# Redesigning a nanobody interface, mutation by mutation

The target is EthD domain-containing protein, a bacterial protein whose sequence here may be one domain of a longer chain.

Target sequence: MKKGSIKVSVIYPNSEGKKFDMDYYCHKHVPMVGSLLGDALKAATVEMGIGGGAPGSSAPYAGMGNMYFNSVEEFENAFGPNAHEIMGDLPNFTDIEPIIQVSEVMI

Starting nanobody, the first parent sequence: EVQLVESGGGQVETGGSLRLSCQASGSIAGFLLLAWFRQRPGKEREFVATILGPAGWPTYGSSVKGRFTISRDNAKSTVYLQMNSLKPEDTAVYYCYAWNIKEESWGQGTQVTVSS

Modelled complex:
Amino acid sequence: MKKGSIKVSVIYPNSEGKKFDMDYYCHKHVPMVGSLLGDALKAATVEMGIGGGAPGSSAPYAGMGNMYFNSVEEFENAFGPNAHEIMGDLPNFTDIEPIIQVSEVMI
Amino acid sequence: EVQLVESGGGQVETGGSLRLSCQASGSIAGFLLLAWFRQRPGKEREFVATILGPAGWPTYGSSVKGRFTISRDNAKSTVYLQMNSLKPEDTAVYYCYAWNIKEESWGQGTQVTVSS
């Protein structure tokens, strides 16, 4: 994504005993989000955690979803009306409370 | 299960102000999404305002942006909706909503009526 784009990261911390259904996330949840957000959503990626920063260490995050928008206003206008529906689907694939960050792309 | 009870509704003239409160029966500090929705006469329930995340990212529906302000007071377990410059089309039942991964709750609603 180009400098000045807005990235919304949805991060699922990896912890003992928590569940994260990556198949549902990739094939059900993320497509639903794309449909709801429409043209405001410029790009999306999903990552599965495979390791930490130290050799042999576990990933701090089980999974991450990233959404890209042209502006904070476009994100807000698309997400606000759909927020309860999007967030309401999370229990279908996880019991992990997500961390959400809105960032500006600098390079 | 957290119970949500709205208050502060009532009748007000066009151009007036009201402040809605949504009192939770328990802590709201752990709720990632807090919101207000409304249902206008003969219409489907529609989005009014949200607060997302611990930093409190507010978003607003286009018809209320600039006039309404959502806020939270975790110490009082309360969500607010400050409504200024009210118009007759703001007449609706207003519902409070709270969500985290473990629970989802809706309030019973409070009526706001804006007279011409």

All structures and outcomes below are computed, not measured: each variant is judged on a model of the nanobody bound to its target. Residues are numbered sequentially along each chain.

## Leu52Phe and Tyr97Lys

This variant replaces Leu52, in the second CDR loop, and Tyr97, in the third. Together the mutations are predicted to be strongly deleterious, so the parent sequence stands. In the parent, Leu52 packs against target residues Phe79 and Ile100, while Tyr97 lies against the target's His84. The model places neither new side chain with confidence. Lysine probably suits the spot beside His84 poorly, since it swaps an aromatic ring for a flexible positive charge, but the pair cannot show which mutation does the harm.

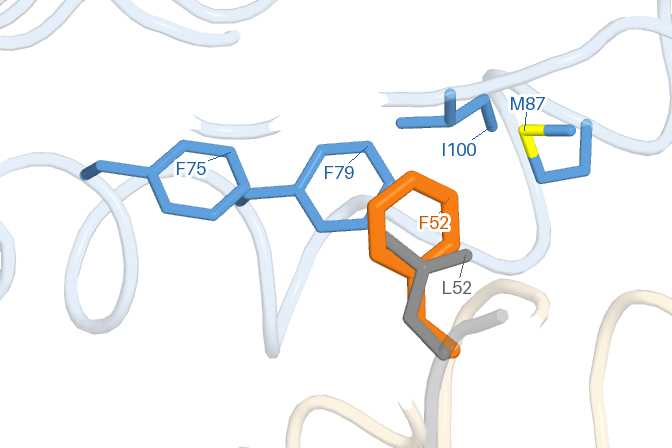
Leu52Phe, with the old side chain in gray, the new one in orange and target residues Phe75, Phe79, Met87 and Ile100 in blue. Dashes in these pictures mark polar contacts in a single prediction; some don't hold up in repeat predictions, and the text doesn't count them.

## Pro58Leu

Position 58 also belongs to the second CDR loop, near the target's Glu76. Changing its proline to leucine is predicted to be beneficial, and Leu58 joins the parent sequence. The contacts do not explain why: proline only grazes Glu76, and leucine does the same.

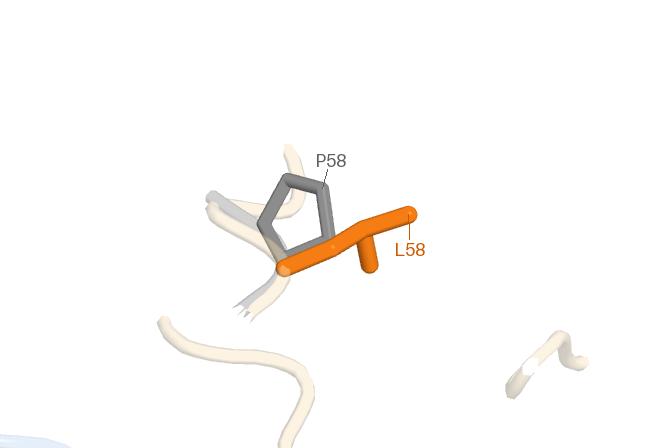
Pro58Leu, where no target residue is close enough to be drawn.

## Trp99Phe and Glu104Gln

Both mutations fall in the third CDR loop. The double variant is predicted to be beneficial and becomes the new parent. Trp99 starts with a hydrogen bond to the backbone of the target's Met87 and packs on Met87 and Leu90. Phe99 gives up that bond but stays on Met87 and adds Gly88 and Pro91. Residue 104 has no steady target contact before or after. Elsewhere, the binder's Trp57 gains a hydrogen bond to Glu76. Phenylalanine probably keeps enough aromatic surface to hold its place, though the benefit cannot be divided between the two mutations.

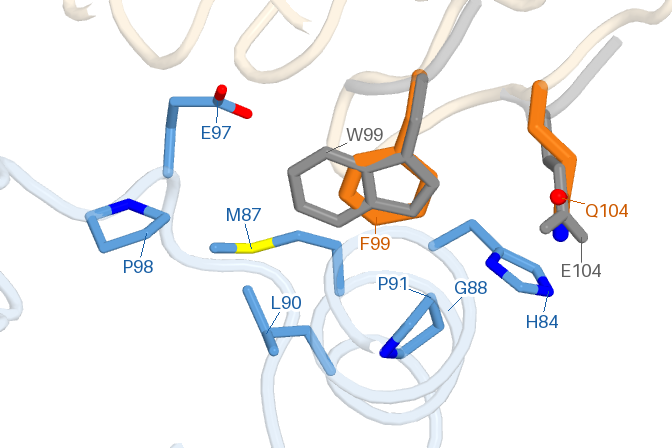
Trp99Phe and Glu104Gln, with target residues His84, Met87, Gly88, Leu90, Pro91, Glu97 and Pro98.

## Trp57Tyr and Ile101Val

Here Trp57, in the second CDR loop, and Ile101, in the third, both become smaller. The combination is predicted to be strongly deleterious and is not carried forward. Tyr57 keeps the hydrogen bond to the target's Glu76 and the packing on Phe75, Glu76 and Val102, but loses Val72. Val101 loses Pro91, yet touches Ile96 and makes a backbone hydrogen bond to Glu97. The lost hydrophobic surface may contribute, but so many contacts survive that they do not account for the size of the drop.

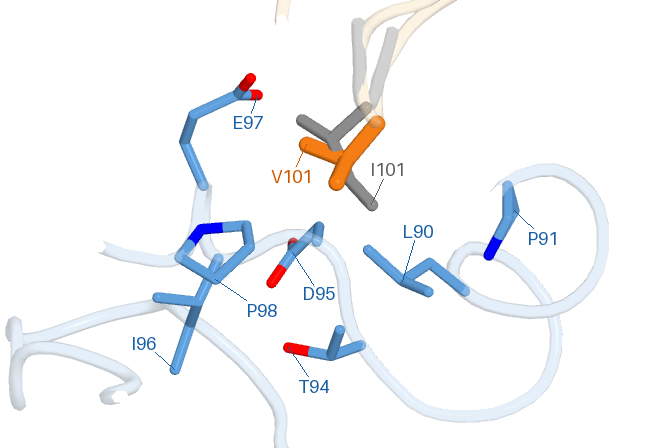
Ile101Val, with target residues Leu90, Pro91, Thr94, Asp95, Ile96, Glu97 and Pro98.

## Leu32Ser and Phe99Trp

One mutation puts a small polar residue in the first CDR loop; the other returns tryptophan to position 99. The pair is predicted to be beneficial, and both enter the parent sequence. Leu32 had packed on the target's Met87 and Pro98, whereas Ser32 hydrogen-bonds to Glu97. Trp99 recovers its hydrogen bond to the backbone of Met87 and packs on Met87, Leu90 and Pro98, giving up Gly88 and Pro91. A small polar side chain plausibly suits the charged Glu97, and tryptophan offers both a large ring and a hydrogen bond, but their shares of the gain remain unknown.

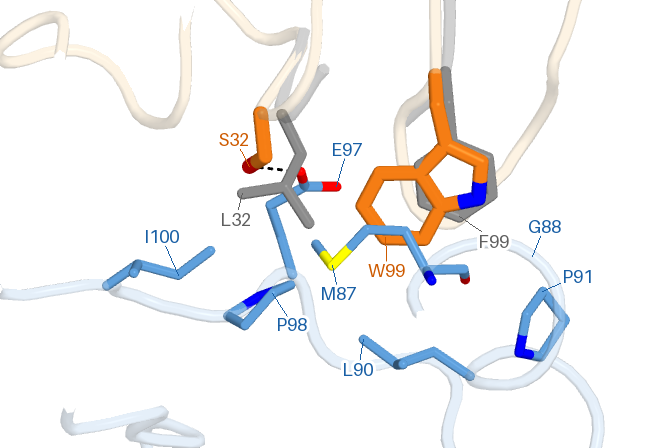
Leu32Ser and Phe99Trp, with target residues Met87, Gly88, Leu90, Pro91, Glu97, Pro98 and Ile100.

## Leu52Phe and Ile101Val

Phenylalanine is tried again at position 52, now beside valine at 101. The prediction is strongly deleterious, and the parent is unchanged. Phe52 is placed this time: it keeps Phe79 and Ile100 and adds Met87. Val101, however, holds only Asp95, Ile96 and Glu97, losing Leu90, Pro91, Thr94 and the backbone hydrogen bond to Glu97. The binder's Lys65 also loses its salt bridge with Glu76, and Trp99 its packing on Pro98. The bulkier ring at 52 may disturb its surroundings, but the two mutations cannot be separated.

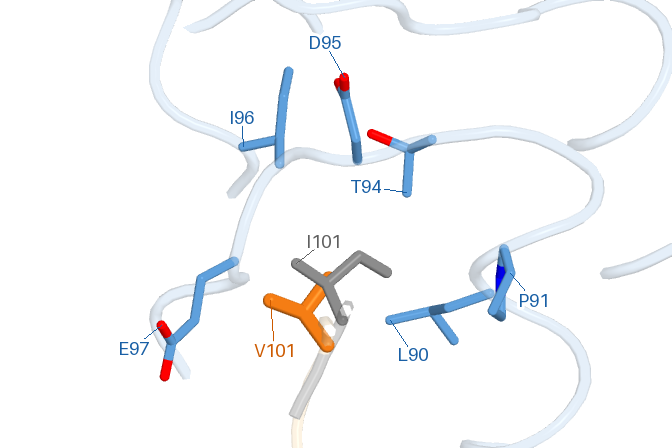
Ile101Val, with target residues Leu90, Pro91, Thr94, Asp95, Ile96 and Glu97.

## Trp99Gly

This single mutation removes the whole side chain at position 99. It is predicted to be strongly deleterious, and Trp99 stays. The hydrogen bond to the backbone of Met87 disappears, as does the packing on Met87, Leu90 and Pro98; glycine makes no steady contact at all. Nearby, Ile101 loses its touch on the target's Ile96. The likely reason is simple: glycine has no side chain with which to replace tryptophan's large surface.

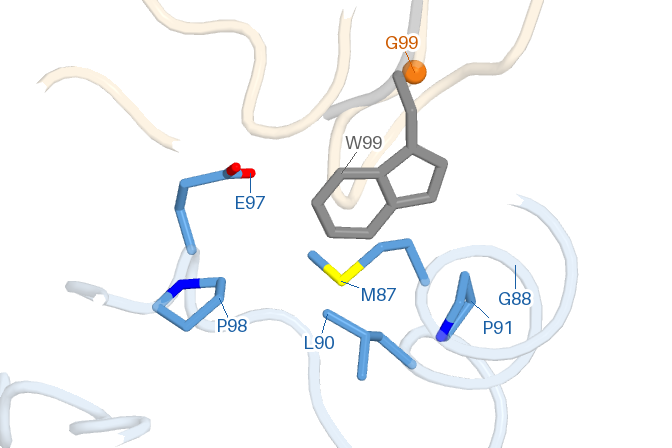
Trp99Gly, with target residues Met87, Gly88, Leu90, Pro91, Glu97 and Pro98.

## Tyr97Trp and Ile101Thr

Both mutations sit in the third CDR loop, one enlarging an aromatic residue and the other making a hydrophobic one polar. The result is predicted to be strongly deleterious, leaving the parent as it was. Tyr97 had packed on His84, and Ile101 on a run of target residues from Leu90 to Glu97, with a backbone hydrogen bond to Glu97. Neither replacement is placed with confidence. Threonine probably serves this largely hydrophobic contact less well than isoleucine, although Trp97 could be equally responsible.

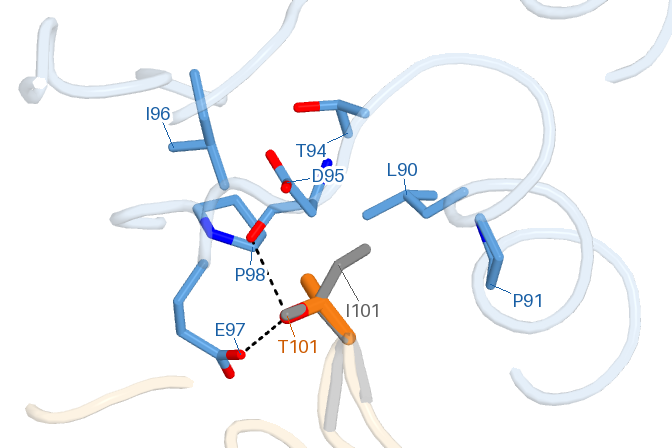
Ile101Thr, with target residues Leu90, Pro91, Thr94, Asp95, Ile96, Glu97 and Pro98.

## Leu52Trp and Gln104Leu

The next variant puts a large aromatic residue at 52 and a hydrophobic one at 104. It is predicted to be strongly deleterious, so Leu52 and Gln104 remain. Leu52 packs on the target's Phe79 and Ile100, while Gln104 only brushes Gly88. Neither new side chain has a dependable position in the model. Tryptophan may simply be too large for the space leucine fills, but Gln104Leu is not ruled out as a cause.

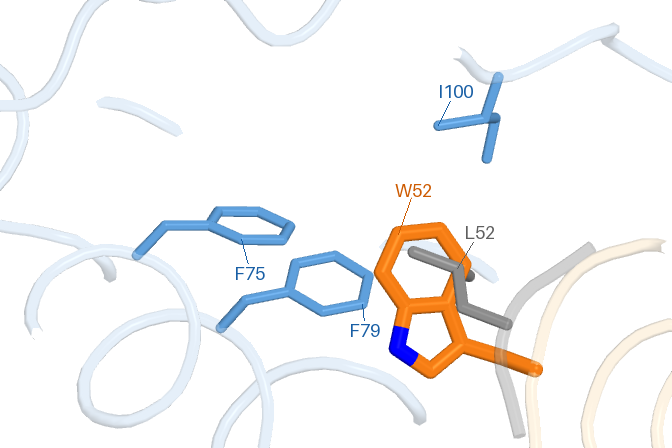
Leu52Trp, with target residues Phe75, Phe79 and Ile100.

## Leu33Phe

Leu33 lies in the first CDR loop, against the target's Ala83, His84 and Met87. Its change to phenylalanine, made alone, is predicted to be strongly deleterious, and leucine is retained. Phe33 still packs on Ala83 and Met87 but no longer on His84. One lost contact seems too little to explain so large a fall; the extra bulk of the ring may be hard to accommodate.

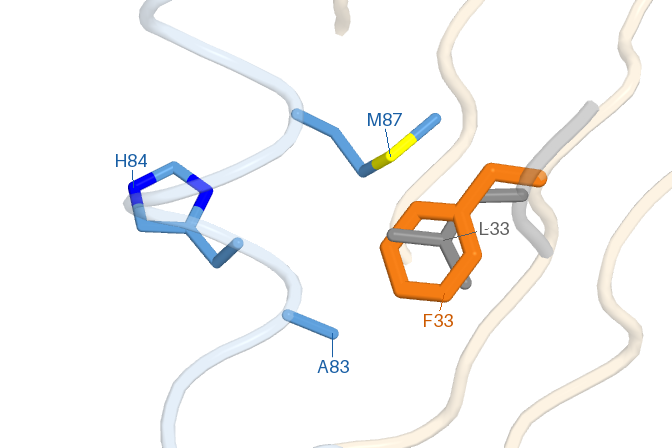
Leu33Phe, with target residues Ala83, His84 and Met87.

## Ser32Leu and Leu52Tyr

This variant restores the original leucine at 32 and introduces tyrosine at 52. The two together are predicted to be strongly deleterious and are dropped. The parent's Ser32 hydrogen-bonds to the target's Glu97, and Leu52 packs on Phe79 and Ile100; the model positions neither replacement confidently. Leucine cannot offer Glu97 a side-chain hydrogen bond, and tyrosine brings both bulk and polarity to a hydrophobic contact. Either could matter.

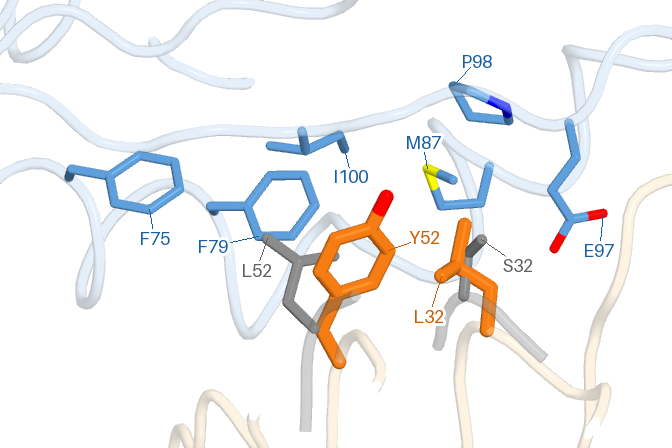
Ser32Leu and Leu52Tyr, with target residues Phe75, Phe79, Met87, Glu97, Pro98 and Ile100.

## Ser32Asn and Tyr97Arg

Asparagine keeps position 32 polar, while arginine brings a positive charge to 97. As a pair they are predicted to be deleterious, and the parent sequence persists. Asn32 retains the hydrogen bond to Glu97 and adds one to the backbone of the target's Pro98. Arg97, by contrast, only skims His84. Leu33 also loses Met87, and Trp99 loses Pro98. The weakened aromatic contact with His84 is a plausible cause, since position 32 gains rather than loses hydrogen bonds.

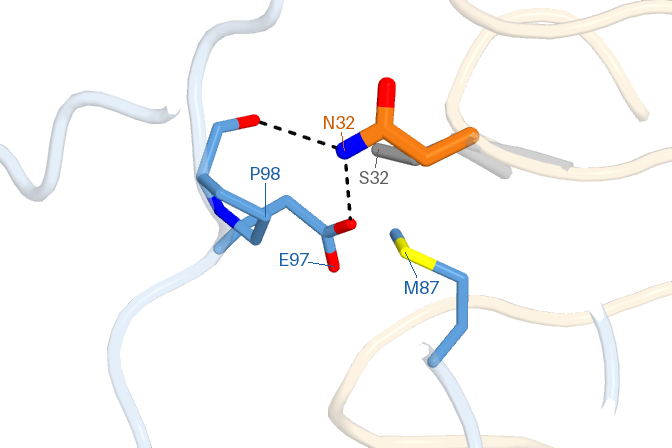
Ser32Asn, with target residues Met87, Glu97 and Pro98.

## Trp99Gly and Ile101Val

Glycine returns at 99, this time accompanied by valine at 101. The combination is predicted to be deleterious, though less severely than Trp99Gly alone, and it is not adopted. Gly99 again has no steady contact. Val101 keeps Leu90, Asp95, Ile96, Glu97 and its backbone hydrogen bond to Glu97, losing Pro91 and Thr94. Ser32 gains a backbone hydrogen bond to Glu97, and Leu52 reaches Met87. The missing tryptophan surface probably dominates, and valine does not appear to deepen the loss.

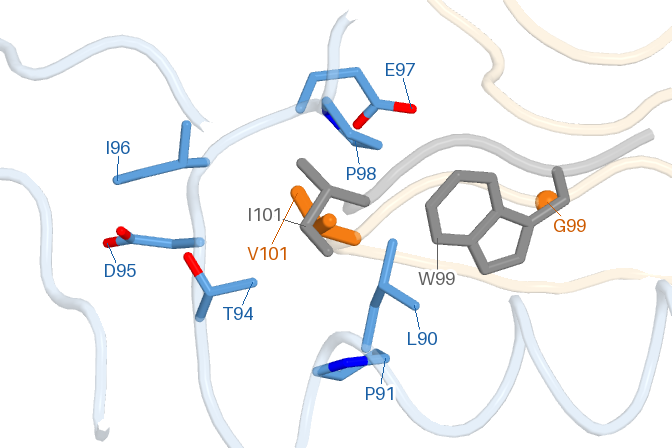
Trp99Gly and Ile101Val, with target residues Leu90, Pro91, Thr94, Asp95, Ile96, Glu97 and Pro98.

## Asn100Arg

Asn100, in the third CDR loop, just grazes the target's Glu97. Arginine here is predicted to be deleterious, so asparagine stays. On charge alone, arginine might be expected to attract Glu97, yet it too only grazes that residue. Leu33 loses its contact with His84, but the contacts give no clear reason for the outcome.

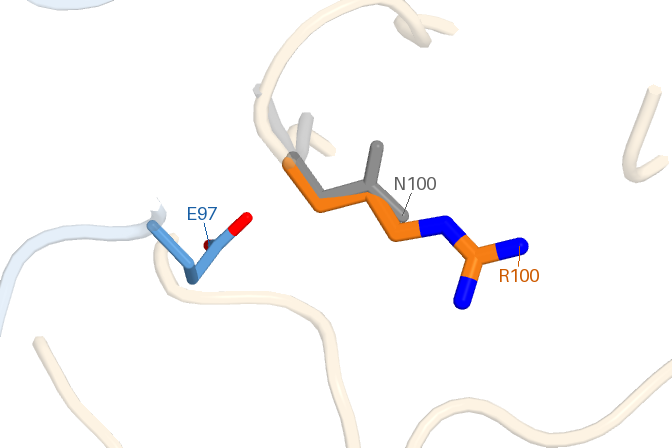
Asn100Arg, with target residue Glu97.

## Tyr97Gln

Glutamine replaces the tyrosine beside His84, with nothing else altered. The mutation is predicted to be deleterious, and Tyr97 is kept. Gln97 has only a marginal contact with His84, and Trp99 no longer packs on Pro98. Glutamine is polar but lacks an aromatic ring, which probably makes it a poorer partner for His84.

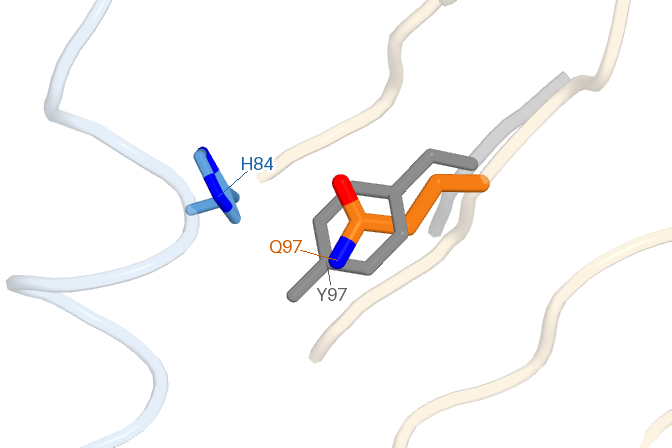
Tyr97Gln, with target residue His84.

## Thr59Gly

Thr59, in the second CDR loop, packs on the target's Glu76. Trimming it to glycine is predicted to be beneficial, and Gly59 enters the parent sequence. Glycine barely meets Glu76, but its neighbors shift: Tyr60 gains a backbone hydrogen bond to Glu76, Trp57 packs on that residue while losing its hydrogen bond to it, and Leu52 reaches Phe75. Leu33 and Phe37 both lose His84. Removing the side chain may give the neighbors room to settle against the target.

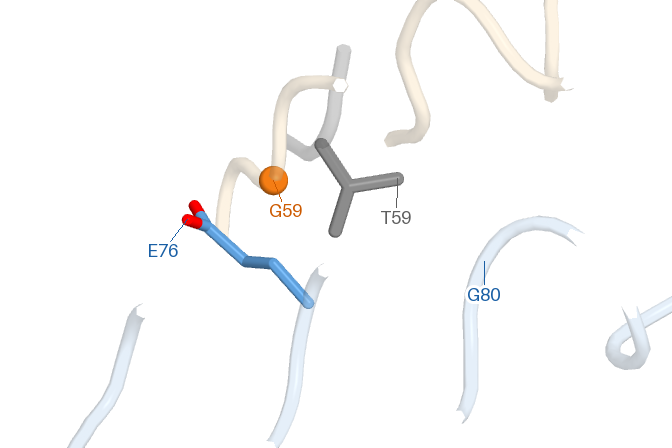
Thr59Gly, with target residues Glu76 and Gly80.

## Asn100Arg and Ile101Glu

Two adjacent residues of the third CDR loop become charged. The variant is predicted to be strongly deleterious, and the parent is unchanged. Ile101 had packed on Leu90, Pro91, Thr94, Asp95, Ile96 and Glu97, with a backbone hydrogen bond to Glu97; neither new side chain is placed with confidence. Glutamate probably suffers from repulsion by the target's Asp95 and Glu97, and Asn100Arg is already predicted to be deleterious alone.

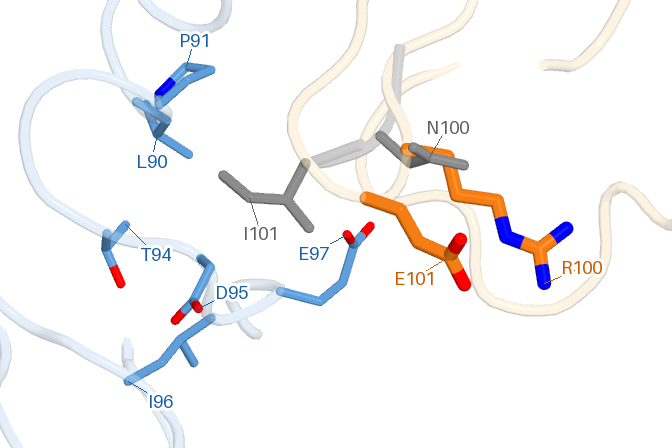
Asn100Arg and Ile101Glu, with target residues Leu90, Pro91, Thr94, Asp95, Ile96 and Glu97.

## The final design

The best design is the parent carrying Leu32Ser, Pro58Leu, Thr59Gly and Glu104Gln, with tryptophan at 99 as at the start. It is predicted to be far better than the starting nanobody.

Final sequence: EVQLVESGGGQVETGGSLRLSCQASGSIAGFSLLAWFRQRPGKEREFVATILGPAGWLGYGSSVKGRFTISRDNAKSTVYLQMNSLKPEDTAVYYCYAWNIKEQSWGQGTQVTVSS

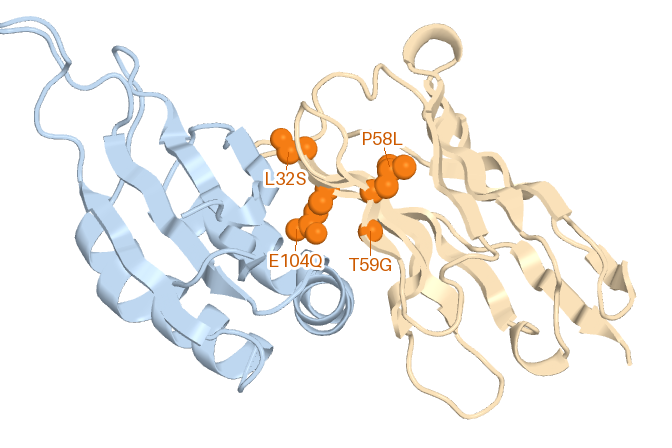
The whole final complex, with the target in pale blue, the binder in pale orange and the side chains that differ from the start as orange spheres.

## What this target wants from a binder

The predictions favor a hydrophobic core with a few well-placed polar contacts. Position 99 wants a large aromatic: tryptophan serves Met87, Leu90 and Pro98, phenylalanine is tolerated in one pairing, and glycine is deleterious even alone. Position 97 wants tyrosine against His84, as the single change to glutamine indicates. Position 33 favors leucine over phenylalanine.

At 101, isoleucine covers the stretch from Leu90 to Glu97. Threonine and glutamate appear only in strongly deleterious pairs, and valine is never tested alone, so its own effect stays open. Leu52 fits Phe75, Phe79 and Ile100; every aromatic tried there is in a deleterious variant, but always with a partner. Trp57 likewise looks worth keeping, on less certain evidence.

Near Glu76, leucine at 58 and glycine at 59 are each favored on their own. Serine at 32 can hydrogen-bond to Glu97, though its benefit arrived together with Trp99, just as that of Gln104 arrived with Phe99. What to avoid is losing the aromatic surface at 97 or 99, adding bulk at 33 and, more tentatively, at 52, putting arginine at 100, and probably placing negative charge beside Asp95 and Glu97.